# Fitting a minibinder to an ASCH domain, one mutation at a time

Our target today is an ASCH domain-containing protein, or possibly one domain of it. The site is a patch of strands and neighboring loops, largely hydrophobic, with a few charged side chains.

Here is the target: MKCLSVSQPYADLIIQGKKTVELRTWNTKFRGEFLVHAPLVIKTEVCKKLGIDKESLRTGVIIGRAELYDVKVYNTAKELKSDYSKHLASSEFLDHKYGFLLKNPKELRVPIPYKGSLGIF

And here is our 67-residue starting binder: VSKEDFEYFEDILYFAFRKMSKNPKNTFKDYFNTGLIVALAVFGNEADKEDIERYIRRFIKKQLALQ

Predicted structure:
Amino acid sequence: MKCLSVSQPYADLIIQGKKTVELRTWNTKFRGEFLVHAPLVIKTEVCKKLGIDKESLRTGVIIGRAELYDVKVYNTAKELKSDYSKHLASSEFLDHKYGFLLKNPKELRVPIPYKGSLGIF
Amino acid sequence: VSKEDFEYFEDILYFAFRKMSKNPKNTFKDYFNTGLIVALAVFGNEADKEDIERYIRRFIKKQLALQ
């Protein structure tokens, strides 16, 4: 199984099913289930824009799984903005051409500590 | 425990133990404790603890034999 790190608050939004597109600057041929990891970094400006209390967010943990079923290519900023309701990303992501299309999020009952260190897992 | 949840548990164990095997200082106890954390994450308190612990020990031995 693969693991993808997604900065908060976006990791929680994926697991809650509110964010169905994850934006990246790179493509992948991978399709299938993956573990969602929330690293220590929190995108504070995004929290403010979305009205999310950053102190409520889990970090340094695997929080659940989701399924990557396709990759959408955004060729223009207009195309990207038209999907705002799906990716919830701020304007800093305008150069991110690849939208990872996500479904079937499932939250773990208890998050698993994981800081990307080999010594923990 | 459902068959789906058990497969999820196994998939996460495999991921975690592959990562841990890159550090040769990890002991059998380190793997076992990680296995318990994963079991709690997937099953909560629904699984039979003795069955899960026995399974985790066998899984660790199998994984270490493949190193």

Every structure and binding outcome you will meet is computed from a model of the interface, and none is measured.

The target's strands contribute C3, E33, L35, I62, G64 and R65, and its loops add M1, K106, L108, R109, V110, I112, P113, Y114 and F121. The binder lays its first helix across this surface, while its second helix and the following loop meet the target from L108 to I112. Each step mutates the best design so far, which we will call the incumbent.

## 1. V38K

If we test V38K, it should come out far behind the incumbent. V38, in the binder's second helix, only grazes target I112, yet with lysine there the model finds no reliable way to dock the binder. A long, charged side chain probably sits badly beside this hydrophobic patch, or disturbs the binder's own packing. We keep valine.

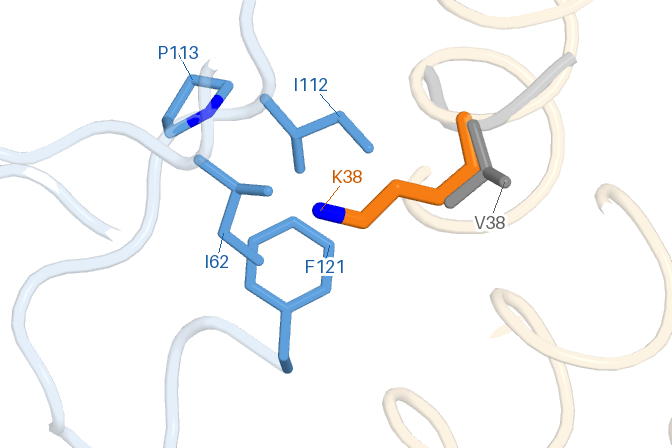
V38K laid onto the earlier design's pose near target I62, I112, P113 and F121, with the old side chain gray, the new one orange and the target's residues blue. Only one of the repeated predictions is pictured each time, with dashes for its possible hydrogen bonds; a bond that most other predictions lack is treated as absent in the text.

## 2. A16W

Built from the incumbent, A16W is predicted to be the weaker binder. A16, in the first helix, touches target F121. Tryptophan reaches target I62, I112 and Y114 instead, and binder D5 picks up a salt bridge to target R109. Those contacts look attractive, so we can only suspect that the large indole ring fits the space awkwardly. Alanine stays.

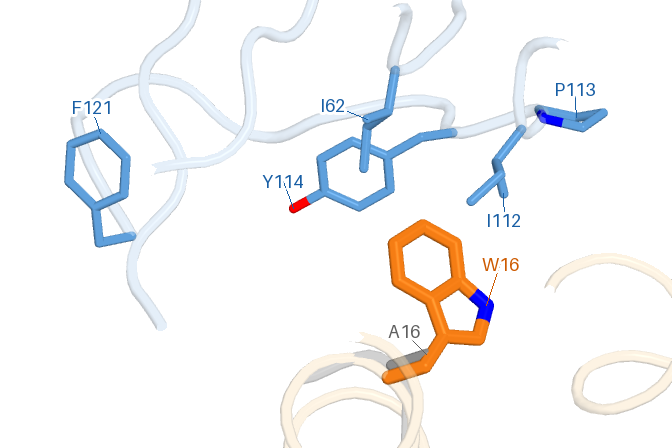
A16W with target I62, I112, P113, Y114 and F121.

## 3. L40I

With L40I, predicted binding stays put. Both isomers rest against target V110 from the second helix, so the position of the branch seems to matter little. The salt bridge from binder D5 to target R109 appears here too, without a net benefit, and we keep leucine.

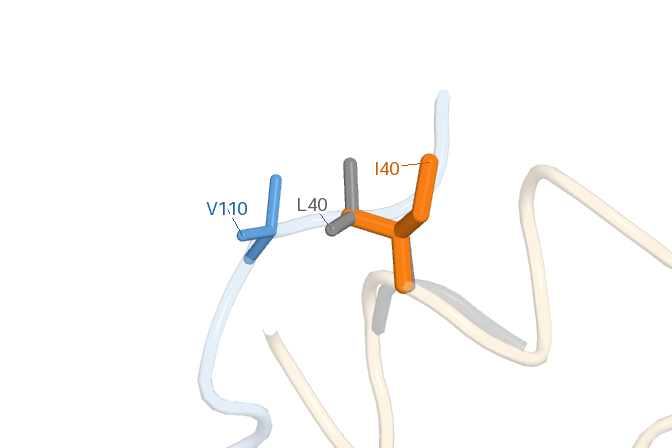
L40I beside target V110.

## 4. A16T

The computed effect of A16T on binding is neutral. Threonine gives up alanine's contact with target F121 and finds no stable partner. Elsewhere, binder F15 meets target I62, binder K19 meets target Y114, and binder V38 settles against target I112. These small adjustments may offset the loss, and the incumbent stands.

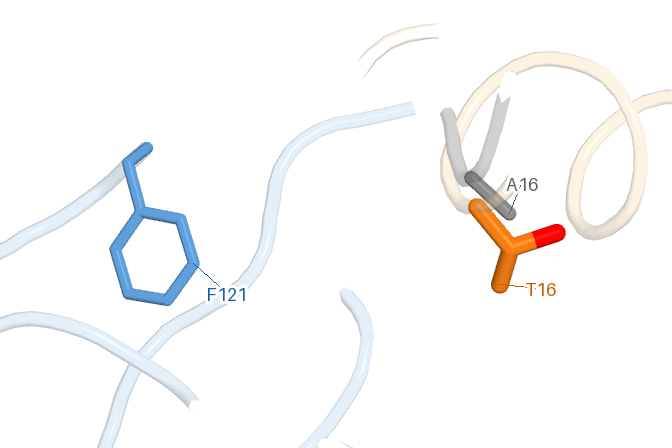
A16T near target F121.

## 5. A16F

When we examine A16F, the prediction is a gain in binding over the incumbent. Phenylalanine trades alanine's contact with target F121 for target I62, I112 and Y114. Binder D5 bridges to target R109, and binder K19 and A41 gain hydrogen bonds to the backbone of target F121 and V110, respectively, although binder I12 loses touch with target I112.

Notice that tryptophan reaches the same hydrophobic residues. The likely difference is fit, with the smaller, wholly nonpolar ring filling the space more comfortably. We carry A16F forward.

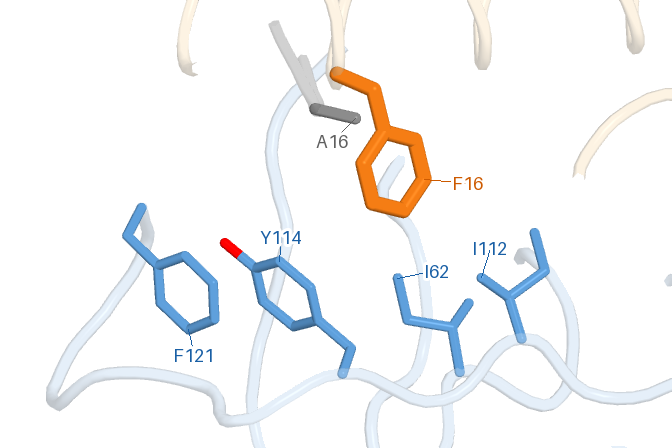
A16F with target I62, I112, Y114 and F121.

## 6. F15A

F15A should fall behind our new incumbent. From the first helix, F15 lies against target C3, L35 and Y114, whereas alanine merely brushes target M1. Binder K19 also moves its hydrogen bond from the backbone of target F121 to target Y114. Removing the ring presumably leaves hydrophobic surface uncovered, so F15 remains.

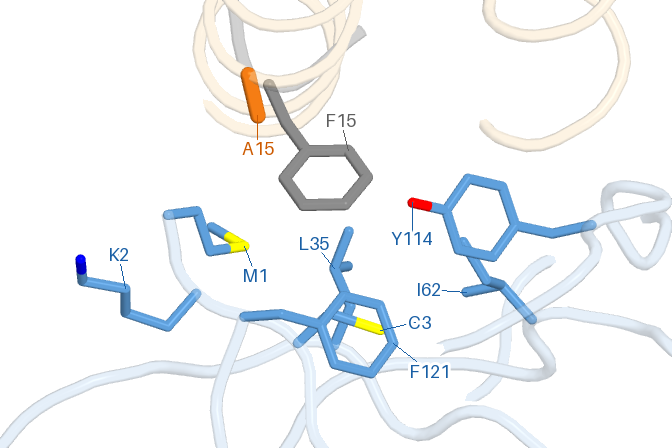
F15A with target M1, C3, L35, Y114 and neighboring residues.

## 7. E46S

The E46S variant is expected to bind neither more strongly nor more weakly than the incumbent. E46, in the loop after the binder's second helix, forms a salt bridge with target R109, and serine replaces it with a hydrogen bond. The charge pair seems to be worth little, as is common where water competes for both partners. We keep glutamate.

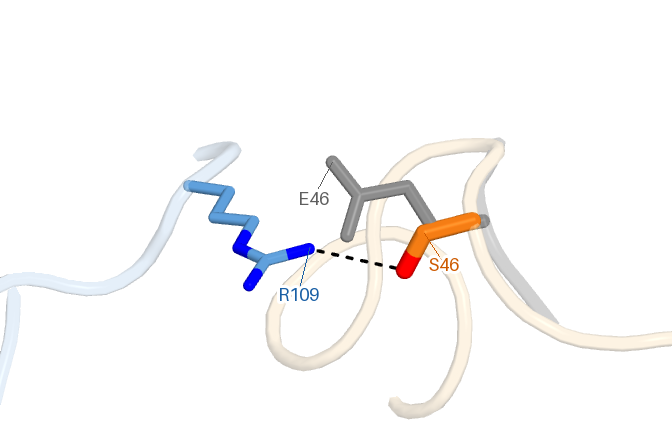
E46S beside target R109.

## 8. K19F

What does K19F do to binding? In the model, it holds steady. The lysine, on the first helix, hydrogen-bonds to the backbone of target F121, while phenylalanine leans against that residue. Binder R18 gains hydrogen bonds to the backbone of target M1 and F121, but also approaches the like charge of target K2. These exchanges may simply cancel, and lysine stays.

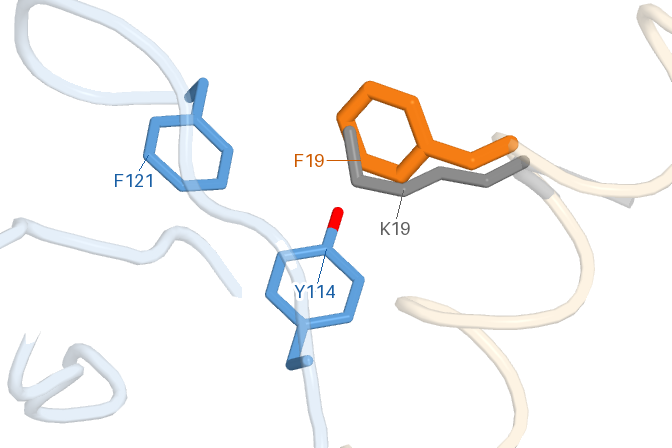
K19F with target Y114 and F121.

## 9. V42I

The predicted effect of V42I is negative. Either residue, here in the second helix, makes a backbone hydrogen bond to target R109, so the visible changes lie elsewhere. Binder Y8 gains contact with target M1 but loses its hydrogen bonds to the backbone of target R65 and K106, and binder D5 loses its bridge to target R109. The extra carbon may nudge the first helix out of position. We keep valine.

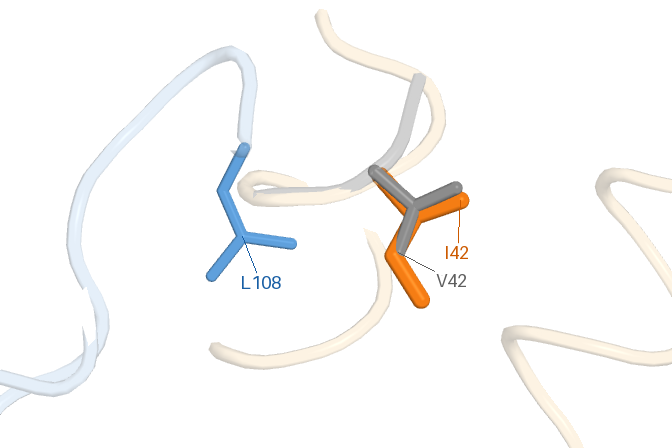
V42I near target L108.

## 10. Y8F

For Y8F, the computed result is a gain over the incumbent. Y8, in the first helix, lies against target R65, K106 and L108 and hydrogen-bonds to the backbone of R65 and K106. Phenylalanine gives up those bonds, keeps the packing and adds target L35. A backbone hydrogen bond from binder F43 to target R109 also disappears.

How can fewer hydrogen bonds help? Burying a hydroxyl means stripping away its water, and these bonds may not repay that cost. A nonpolar side chain may also settle closer to target L35. Y8F joins the incumbent.

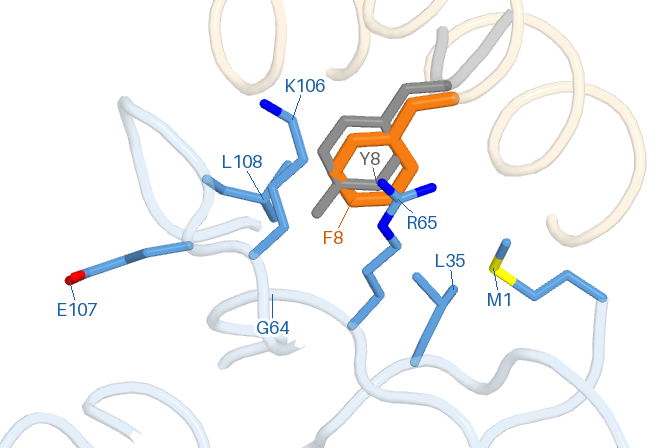
Y8F with target L35, G64, R65, K106, L108 and neighboring residues.

## 11. A41G

A41G should come out ahead of the incumbent. A41, in the second helix, touches target L108 and I112 and makes backbone-to-backbone hydrogen bonds with target R109 and V110. Glycine loses the side-chain contacts but preserves the bonds. Meanwhile, binder I12 regains target I112, and binder E46 comes to rest against target R109.

Glycine usually costs a helix some stability, but here removing the methyl group plausibly lets the surfaces sit closer together. We carry A41G forward.

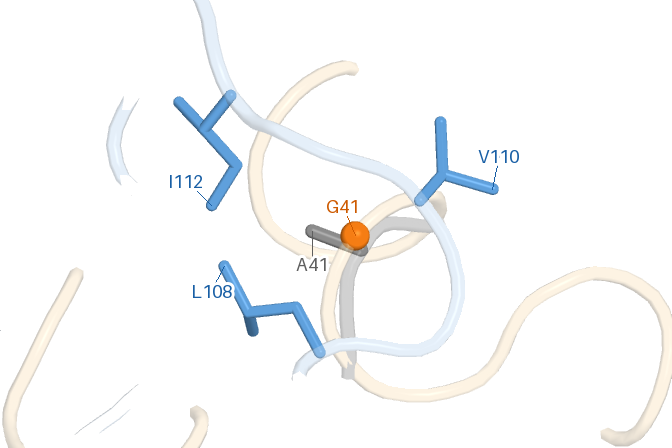
A41G with target L108, V110 and I112.

## 12. F16W

Made from this incumbent, F16W is the weaker binder in the model. Both rings contact target I62, I112 and Y114, and binder K19 even gains a hydrogen bond to target Y114. The contacts alone do not explain the loss, but tryptophan has now trailed both alanine and phenylalanine here, which suggests that it is too bulky. Phenylalanine stays.

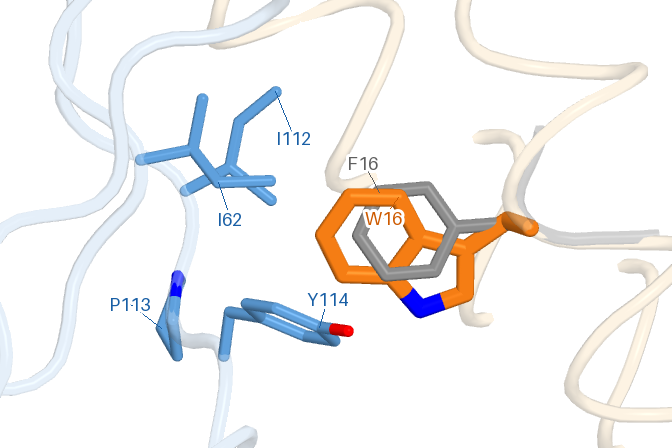
F16W with target I62, I112, P113 and Y114.

## 13. E46R

With E46R, we expect binding to stay where it is. Arginine still lies against target R109, but the salt bridge gives way to neighboring positive charges. That even a charge reversal is tolerated suggests a flexible, well-solvated edge of the interface. The incumbent is unchanged.

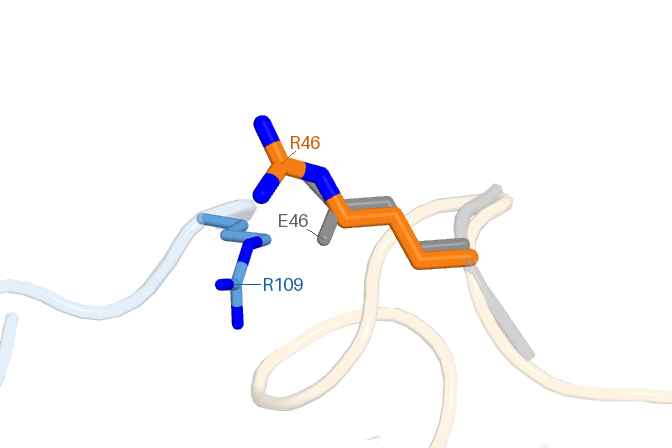
E46R beside target R109.

## 14. F43Q

The modelled effect of F43Q on binding is negative. Phenylalanine and glutamine alike make only glancing contact with target R109 from the second helix, though binder E46 loses its packing against that arginine. This is little to go on. Perhaps the ring supports the binder's own structure and so positions the next loop. We retain F43.

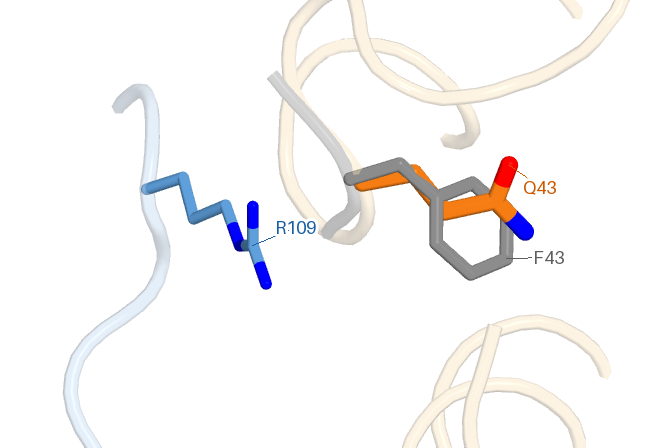
F43Q near target R109.

## 15. V38M

Turning to V38M, we predict a loss of binding relative to the incumbent. Methionine makes fuller contact with target I112 than valine does, but binder I12 loses its hold on that same residue. Taken together with lysine, this suggests that long side chains crowd position 38 even when uncharged. Valine stays.

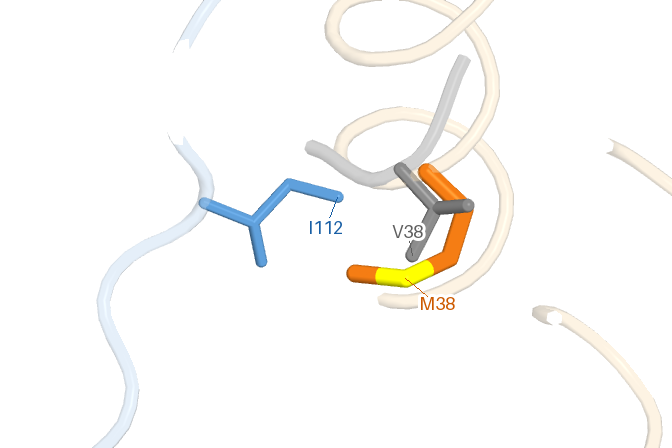
V38M beside target I112.

## 16. L40K

L40K should finish level with the incumbent. Lysine touches target V110 just as leucine does, probably using its hydrocarbon stem while the charged tip stays in water. As with isoleucine, a modest nonpolar contact seems to be enough. We keep leucine.

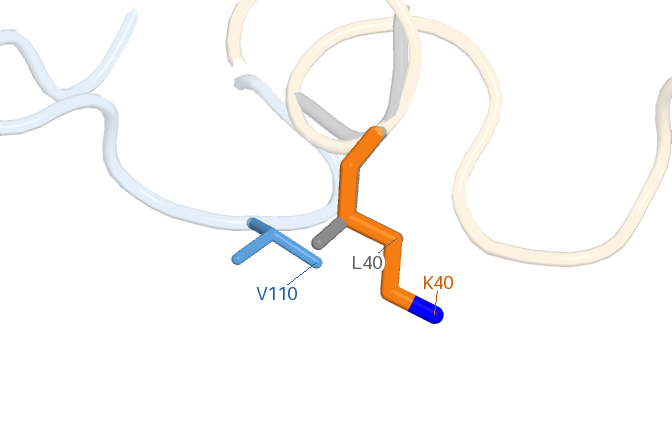
L40K beside target V110.

## 17. E46D

The E46D variant is predicted to match the incumbent in binding strength. The shorter acid preserves both the packing and the salt bridge with target R109, while binder V42 loses its backbone hydrogen bond to that residue at no apparent cost. Position 46 again looks permissive, and glutamate remains.

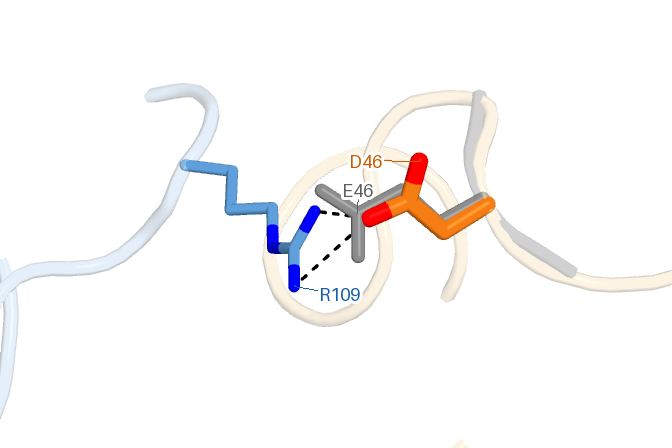
E46D beside target R109.

## 18. F8L

Under F8L, computed binding is essentially unchanged. In the incumbent, F8 touches target L35, G64, R65, K106 and L108, whereas leucine retains only R65 and K106. The smaller footprint would not lead you to expect a tie. It suggests that being nonpolar matters more here than being aromatic. We keep phenylalanine.

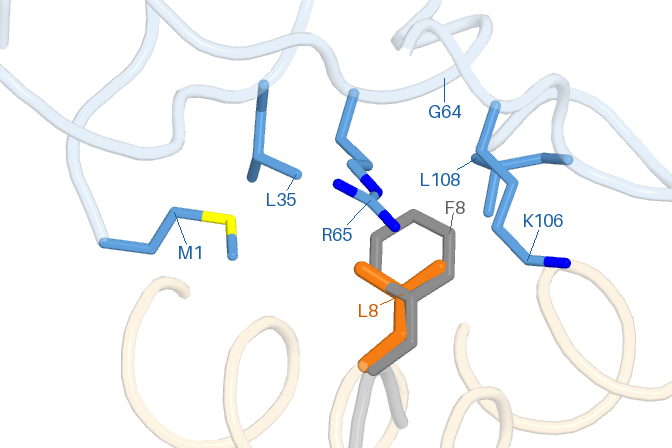
F8L with target M1, L35, G64, R65, K106 and L108.

## What this target wants

The best design overall is Y8F/A16F/A41G. It is predicted to bind far better than the starting design, and the model is confident in its interface.

Its sequence is: VSKEDFEFFEDILYFFFRKMSKNPKNTFKDYFNTGLIVALGVFGNEADKEDIERYIRRFIKKQLALQ

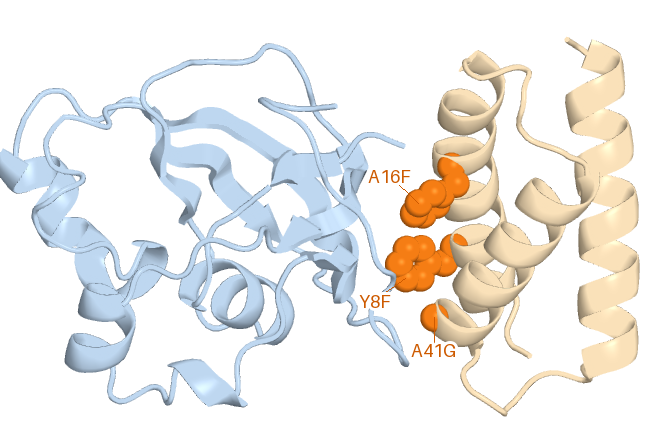
The whole final complex, with the target pale blue, the binder pale orange and the positions changed by Y8F/A16F/A41G shown as orange spheres.

The predictions favor a hydrophobic face on the binder's first helix. Position 8 does best with a nonpolar side chain, phenylalanine or leucine, against target R65 and K106. Position 15 benefits from its ring over target C3, L35 and Y114, and position 16 prefers phenylalanine against target I62, I112 and Y114. Binder I12 contacts target L35 and I112, while binder E4 and D5 pair with target R65, K106 and R109, though no step tests these three binder positions directly.

On the second helix, the predictions favor a close approach: glycine at 41, with its backbone bonded to target R109 and V110, compact valines at 38 and 42, and phenylalanine retained at 43. Binder positions 19, 40 and 46 tolerate every substitution tried.

They argue against tyrosine at 8, alanine at 15, tryptophan at 16, isoleucine at 42, glutamine at 43 and long side chains at 38, especially lysine. In these models, the target rewards nonpolar side chains of the right size more consistently than it rewards added hydrogen bonds or salt bridges.